# Varying a nanobody against a pyridoxamine 5'-phosphate oxidase family protein

The surface covered by this nanobody spanned two helical stretches of its target, a pyridoxamine 5'-phosphate oxidase family protein, along with a short strand and nearby loops. It presented a mixture of charged residues, histidines and hydrophobic side chains.

Target sequence: MAKLTDEMKHMIDDGVAFIATVDHDGNPDIGPKMSIHVVDDNHIGYYERTAGQHYRNITDNGRLIVMVVDTAKKVGFRFHGPVTLHSDDDVFNKAVAFADEHGTKHPVTVPIMEITRIDSLAPGANAGKPIE

Starting nanobody (VHH) sequence: EVQLVESGGGLVQPGRSLTLSCAASGSNFSIHLMGWYRQAPGKQRELVAAIQGEDIYYADSVKGRFTISRDNAKNSIYLQMNSLRPEDTALYYCARIGKPYPPYDYWGQGTQVTVSS

Folding the sequences together gives this model.
């Protein structure tokens, strides 16, 4: 497992995060998810509210990338790892409680990535290279 | 660090209006879940209105009377409170709701609204 730094946690909380998925035929899909969040030092999650193409892709193959960037600070990270879909469990129930407390749409499931690889996206010699 | 500063509270008569303002620090203001919450004496804090992107929520008790809005250029949200009633008396908080678990929420110190004859 790869471990999130305080900088990475801050960027995930404060910034725009994107997910990328791929279907069975190799067609990529990319888009922002405003609910992307830190679960703990080794896990990132989001609330799947629409059950659209990203959800179908993850259900089919478990492949997910999460990316955060701050172009003003010239820092960015890309996260990889296996994804578990949480439904009807404590994780899901907490997500529903969050939605009720804060007036957001209920998720249909909560995907959580166990982070196994983190790449630096900062410009320079290490751009695109794994940190862990 | 994100800081939230509320203003615009005060003492008003029933039926009158107030506008609350909340200025937020930080980047990427337009993407965050922002909300107004209130706490009356002896009661639990309750959600009044929330905004994220184009999605807006109102508690049933304020629908049709209160309007939440956002000005991304000023990093601010507002609560227009019309037709105020004594039961709207509360300390009103602005919040940026960050992570769902564990919650990394940011809260203002609150602004008092008192509706009394």
């Amino acid at each position: 497992m790869a471990k999130l730094t305080d900088e990475m946690k801050h960027m995930i909380d404060d910034g725009v995060a994107f997910i990328a998925t791929v279907d069975h035929d190799g067609n990529p899909d990319i888009g922002p998810k405003m609910s992307i969040h830190v679960v703990d030092d080794n896990h990132i999650g989001y609330y799947e509210r629409t059950a659209g193409q990203h959800y179908r892709n993850i259900t089919d193959n478990g492949r997910l990338i999460v990316m955060v960037v701050d172009t003003a600070k010239k820092v960015g990270f890309r996260f990889h790892g296996p994804v578990t879909l949480h439904s009807d469990d404590d994780v899901f129930n907490k997500a529903v409680a969050f939605a009720d407390e804060h007036g957001t749409k209920h998720p249909v499931t909560v995907p959580i990535m166990e982070i196994t690889r983190i790449d630096s996206l900062a410009p320079g010699a290490n751009a695109g290279k794994p940190i862990e | 660090e994100v800081q939230l500063v509320e203003s615009g509270g005060g003492l008003v008569q029933p039926g009158r209006s107030l506008t609350l303002s909340c200025a937020a620090s930080g980047s990427n203001f337009s993407i965050h879940l922002m909300g107004w919450y209130r706490q009356a004496p002896g009661k639990q804090r309750e959600l009044v209105a929330a905004i994220q992107g184009e999605d807006i929520y109102y508690a049933d008790s304020v629908k049709g009377r209160f309007t939440i809005s956002r000005d991304n250029a000023k990093n601010s949200i507002y609560l227009q409170m019309n037709s105020l009633r004594p039961e709207d008396t509360a300390l009103y908080y602005c919040a940026r709701i960050g992570k769902p678990y564990p919650p990394y929420d940011y809260w203002g110190q609150g602004t008092q609204v008192t509706v009394s004859s």

All structures and outcomes described here came from prediction, and none was measured. Residues are numbered sequentially along each chain, not by an antibody scheme.

In the starting design, the binder's CDR1 lay against target Asp14, Gly15, Val16 and Met34, while its CDR3 reached from target Asp13 past His37 to Phe98 and His102. Framework and CDR2 residues met target His102 and Gly103. Each design below was built on the best one so far, called the current lead, and compared with it.

## Design 1: S27R+Y57V

The pair S27R+Y57V was predicted to be harmful. Binder Ser27 had formed a hydrogen bond to target Asp14, and binder Tyr57 had rested on target Gly103. The mutant could not be placed reliably on the target, so its contacts offered no explanation, and neither mutation could be singled out. The starting design remained the current lead.

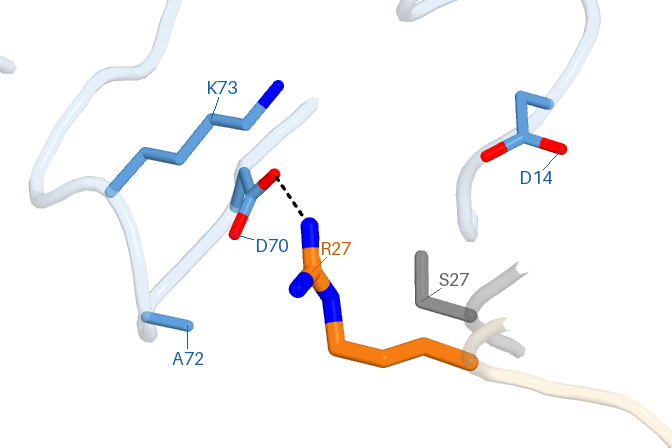
S27R near target Asp14, Asp70 and Lys73, with the old side chain in gray, the new one in orange and target residues in blue. Only one of the repeated predictions is pictured each time, with dashes for its possible hydrogen bonds; the text follows the consensus of the predictions, so the two can differ.

## Design 2: G53L+P100Y

G53L+P100Y gave a predicted gain. In CDR2, Gly53 had made no consistent contact, whereas Leu53 lay against target Met34, a natural hydrophobic pairing. In CDR3, Pro100 had sat against target His37, Tyr47 and Phe98, but Tyr100 only grazed target Lys9, Asp13 and Val38. Binder Asn28 also gained a hydrogen bond to target Asp14. The leucine may have outweighed poorer packing in CDR3, although it was not tested alone. Both mutations were carried forward.

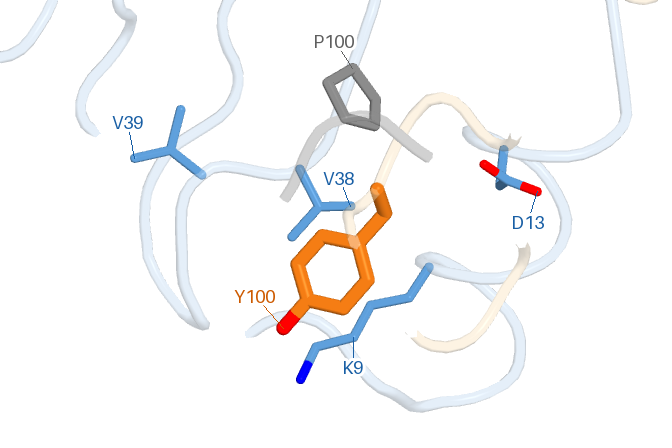
P100Y near target Lys9, Asp13, Val38 and Val39, with the old binder laid onto the new pose.

## Design 3: I31F+Y100P+P102G

Together, I31F+Y100P+P102G were predicted to be helpful. The restored Pro100 again met target His37, Tyr47 and Phe98, aromatic partners that suit a proline ring. Binder Ile31 had contacted target Gly15 and Val16, while Phe31 covered Val16 and Met34. Binder position 102 had no lasting contact as either proline or glycine.

Elsewhere, binder Tyr101 reached target Lys94, and binder Ser27, Asn28 and His32 lost their hydrogen bonds to target Asp14. Better packing plausibly made up for those bonds, though no single mutation could be credited. This design became the current lead.

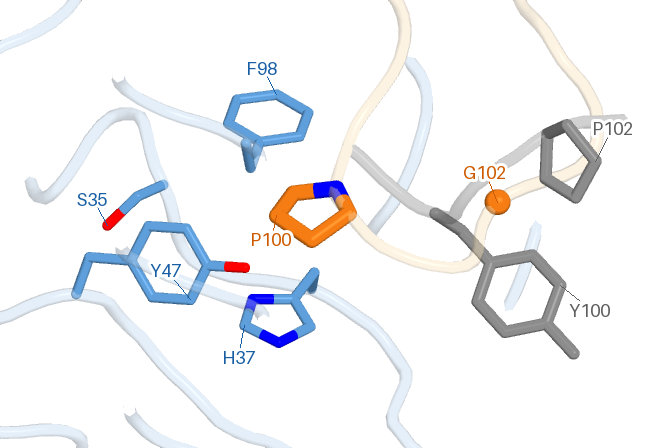
Y100P+P102G with target Ser35, His37, Tyr47 and Phe98, the old binder superimposed on the new pose.

## Design 4: F31W

On its own, F31W produced a predicted gain. Like the phenylalanine before it, Trp31 lay on target Val16 and Met34, and its larger ring system probably covered this hydrophobic patch more fully. CDR3 gained contacts too, with Lys99 meeting target Ser35 and Tyr104 settling against target His10. Trp31 joined Leu53 and Gly102 in the current lead.

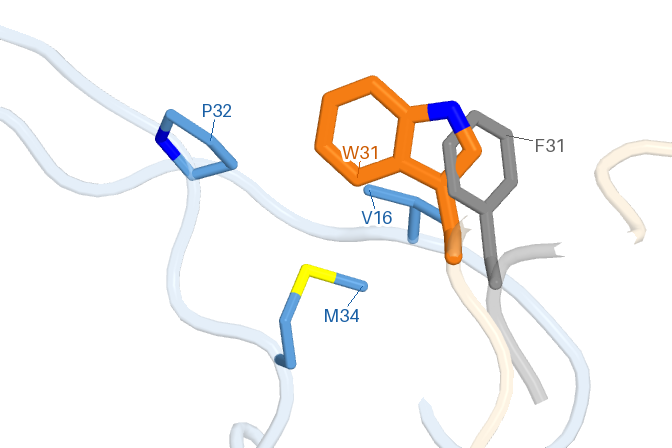
F31W beside target Val16, Pro32 and Met34.

## Design 5: Y57G+G98N

Y57G+G98N brought a large predicted loss. Binder Tyr57 had leaned on target Gly103, which Gly57 hardly reached. Binder Gly98 had only brushed target Phe98, and Asn98 added just a faint contact with target Asp13. Removing a ring that could cover exposed backbone may have been costly, or CDR3 may have needed glycine's flexibility. New contacts from binder His32 and Leu33 did not compensate, and both mutations were dropped.

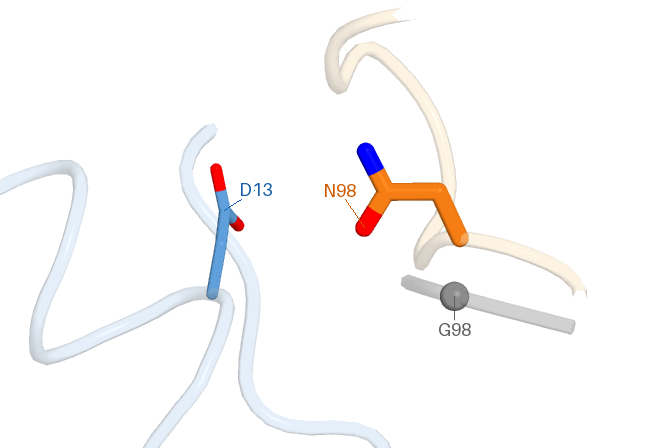
G98N beside target Asp13.

## Design 6: K99R

K99R was predicted to be harmful. In the current lead, Lys99 formed hydrogen bonds to the backbone of target Ile12, Gly15 and Ile36 and lay along Asp13, Ser35 and His37. Arg99 kept the bonds to Ile12 and Ile36, exchanged Gly15 for Asp13, and lost the Ser35 contact. Since the charge was unchanged, shape was the likely issue: lysine's compact amino group may fit among backbone carbonyls better than arginine's broad, flat tip. Lysine stayed.

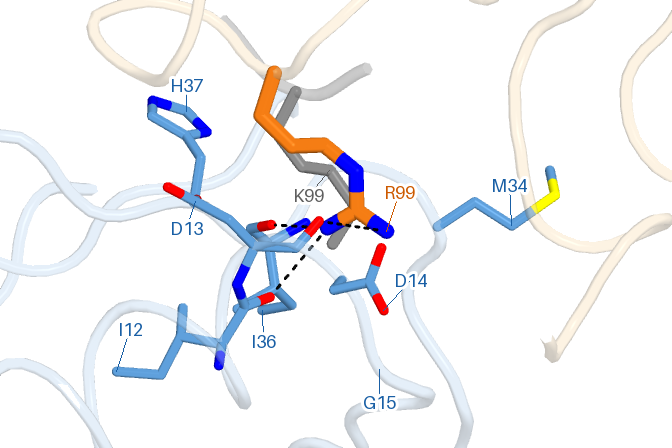
K99R among target Ile12, Asp13, Gly15, Ile36 and His37.

## Design 7: K99A

A predicted loss followed from K99A. Ala99 made none of the lysine's hydrogen bonds and only skimmed target Asp13, His37 and Phe98. Binder Trp31 picked up a hydrogen bond to the backbone of target Gly15 and contacts with Ala17 and Lys33, but these apparently could not replace a long side chain tied into the target's backbone. The current lead was unchanged.

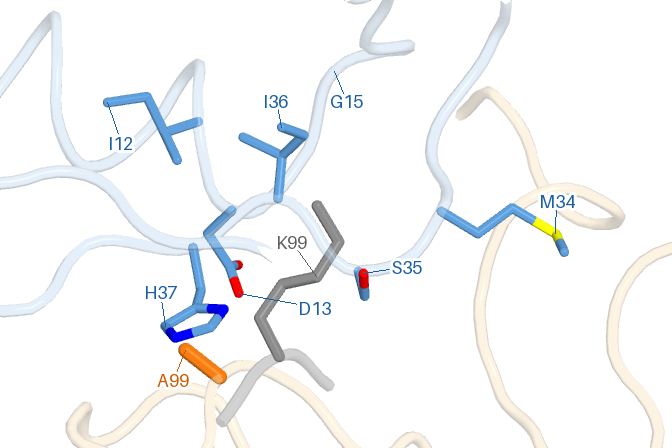
K99A with target Ile12, Asp13, Gly15, Ser35, Ile36 and His37.

## Design 8: I97R+Y104S

The combination I97R+Y104S was predicted to be very harmful. Binder Ile97 had fitted against target Phe98 and His102. Arg97 left Phe98 but formed a salt bridge with target Glu101 and a hydrogen bond to His102, while binder Tyr37 lost its own bond to that histidine. Binder Tyr104 had hydrogen-bonded to target His10 and covered His10, Asp13 and Asp14, all of which Ser104 gave up.

The new polar bonds seemingly counted for less than the packing that disappeared, though the cost could not be divided between the mutations. Neither was kept.

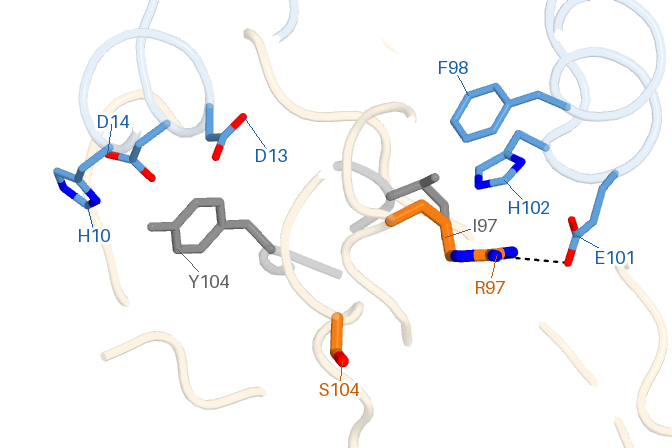
I97R+Y104S with target His10, Asp13, Asp14, Phe98, Glu101 and His102.

## Design 9: W31V

W31V led to a predicted loss. Val31 still touched target Val16 and Met34, but presumably buried less of them. The contacts of binder Lys99 with target Ser35 and binder Tyr104 with target His10, gained alongside tryptophan, fell away. Binder Ser27 and Asn28 regained hydrogen bonds to target Asp14 without rescuing the design, which suggested that a large ring mattered more than those bonds. Trp31 was retained.

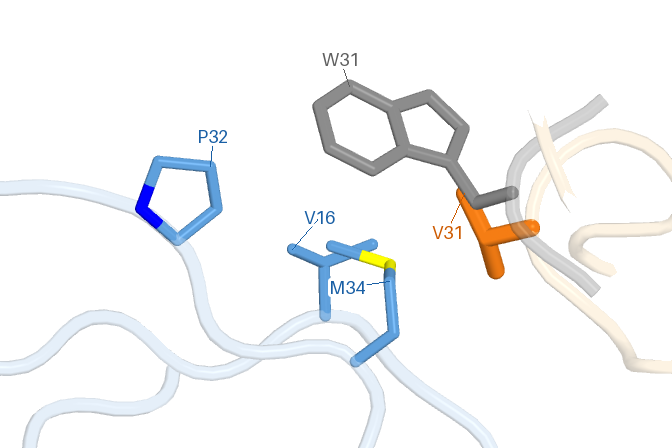
W31V beside target Val16, Pro32 and Met34.

## Design 10: I97S+K99N+P100M

With I97S+K99N+P100M, the predicted loss was large. Ser97 lost the isoleucine's hold on target Phe98 and His102, and Asn99 touched target Asp13 without the lysine's backbone bonds. The binder shifted, placing Met100 on target Gly15, Val16 and Met34, away from the aromatic residues that proline had met. The salt bridge between binder Arg96 and target Asp14 also broke. These CDR3 positions probably set the binder's orientation together, and the current lead kept its residues there.

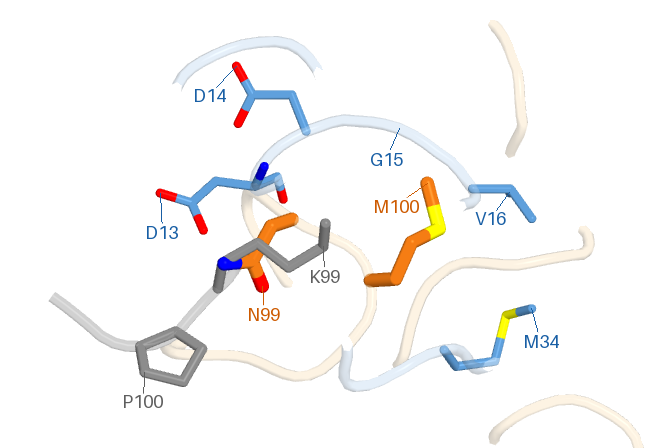
K99N+P100M near target Asp13, Gly15, Val16 and Met34, with the old binder overlaid on the new pose.

## Design 11: W31Y+Y101N

W31Y+Y101N was predicted to be harmless, ranking about level with the current lead. Tyr31 preserved aromatic packing on target Val16 and Met34. Binder Tyr101 had rested against target His37 and Lys94, whereas Asn101 hydrogen-bonded to Lys94 and the backbone of target Val38. Each replacement may have been adequate, or a gain at one may have offset a loss at the other. With no clear advantage, the pair was not carried forward.

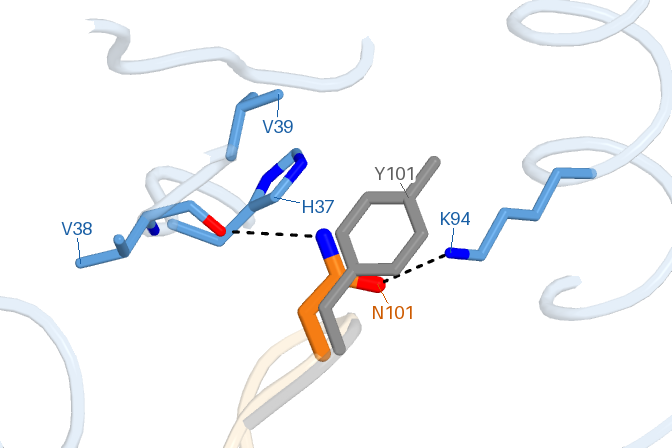
Y101N with target His37, Val38, Val39 and Lys94.

## Design 12: D55G+G98F+Y101N

D55G+G98F+Y101N resulted in a large predicted loss. Binder Asp55 and Gly98 had made only glancing contacts with target Lys105 and Phe98, respectively, and the mutant gave no dependable binding geometry to inspect. Y101N had been tolerated alongside W31Y, so suspicion fell on the other mutations. A bulky ring replacing Gly98 could have distorted CDR3, but D55G could not be excluded. The design was set aside.

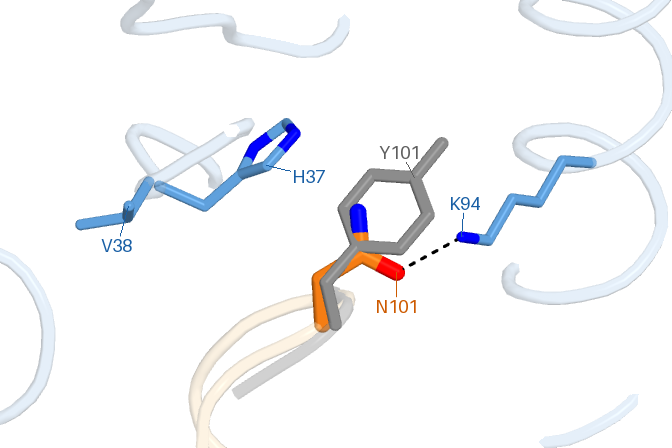
Y101N near target His37, Val38 and Lys94.

## Design 13: K99D

The charge reversal K99D was predicted to be harmful. Asp99 lost the lysine's backbone hydrogen bonds and made only marginal contact with target Asp13, His37 and Val38. A carboxylate cannot donate hydrogen bonds to carbonyl oxygens, which probably made it a poor match here. With arginine and alanine also falling short, the site appeared to favor lysine's combination of reach, charge and a small tip. The current lead stood.

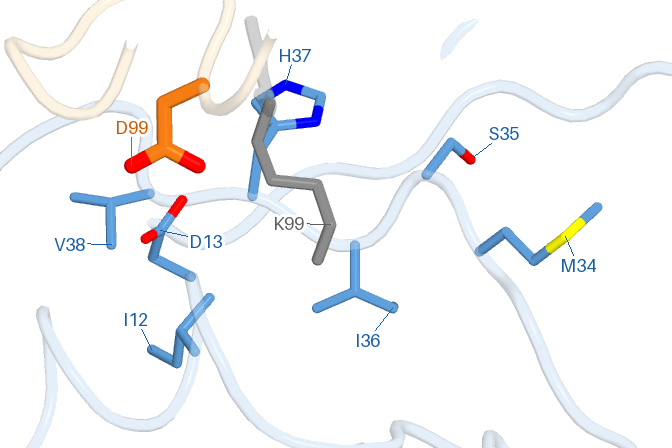
K99D among target Ile12, Asp13, Ile36, His37 and Val38.

## Design 14: G98D

G98D alone caused a large predicted loss. Where the binder's glycine had scarcely touched the target, Asp98 put a negative charge close to target Asp13. Binder Tyr104 lost its packing against target His10 and Asp13, and binder Lys99 lost target Ser35. Charge repulsion was a likely contributor. The designs carrying uncharged asparagine or phenylalanine here had also fared badly, albeit with other mutations, so crowding or backbone strain may have mattered too. Gly98 was kept.

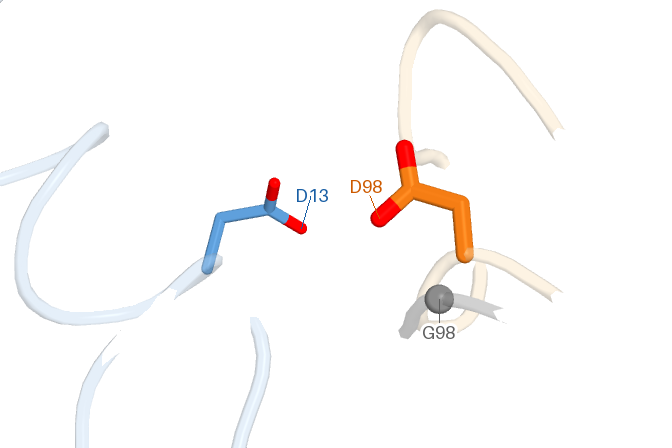
G98D beside target Asp13.

## Design 15: N28R+Y104M

For N28R+Y104M, the outcome was a predicted loss. Binder position 28 had no stable contact before or after. Met104 kept neither the tyrosine's hydrogen bond to target His10 nor its packing along that helix. Binder Tyr101 and Pro103 gained contacts with target Val39 and Asp13, respectively, but the design was not adopted. Losing Tyr104 was the likelier cause, although that change was never isolated.

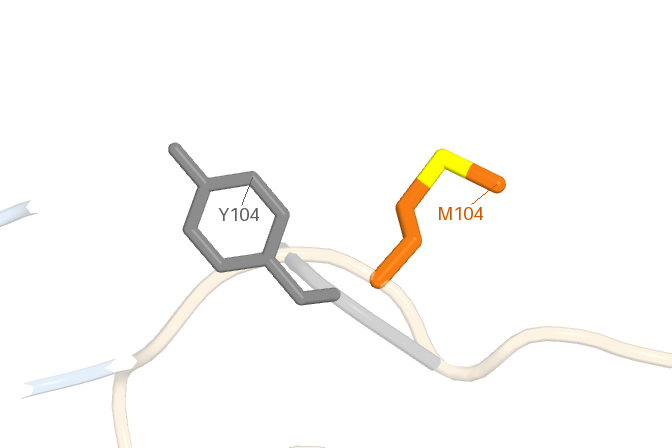
Y104M with the old binder laid onto the new pose and no target residue near enough to draw.

## The final design

Design 4 was the best overall. It differed from the start by I31W+G53L+P102G, with Pro100 having been replaced and then restored. It showed a large predicted gain over the starting design, and its interface was modelled with confidence.

Final sequence: EVQLVESGGGLVQPGRSLTLSCAASGSNFSWHLMGWYRQAPGKQRELVAAIQLEDIYYADSVKGRFTISRDNAKNSIYLQMNSLRPEDTALYYCARIGKPYGPYDYWGQGTQVTVSS

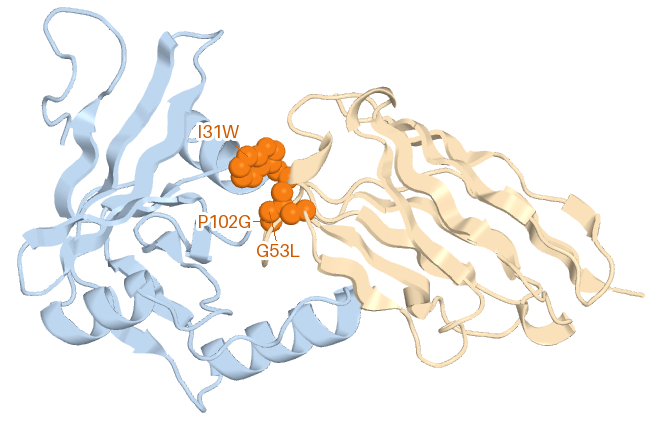
The whole final complex, with the target in pale blue, the binder in pale orange and the side chains that differ from the start as orange spheres.

## What this target wants from a binder

The predictions favored a large aromatic residue at binder position 31, over target Val16 and Met34. Tryptophan outranked phenylalanine and valine, while tyrosine held level when paired with Y101N. Binder Leu53 added hydrophobic cover on Met34, though neither it nor Gly102 was tested alone.

CDR3 carried most of the modelled interface. The favored arrangement paired Arg96 with target Asp14, set hydrophobic Ile97 on target Phe98 and His102, bonded Lys99 to the target's backbone, and placed Pro100 against target His37, Tyr47 and Phe98. Binder tyrosines supported it, with Tyr104 at target His10, Tyr37 at target His102 and Tyr57 at target Gly103. Binder position 101 appeared more permissive.

The predictions argued against replacing binder Lys99 and against adding a side chain at binder Gly98, with the clearest evidence against an acidic one near target Asp13. Designs that removed binder Tyr57, Ile97 or Tyr104 alongside other mutations also ranked lower, even when new polar bonds formed.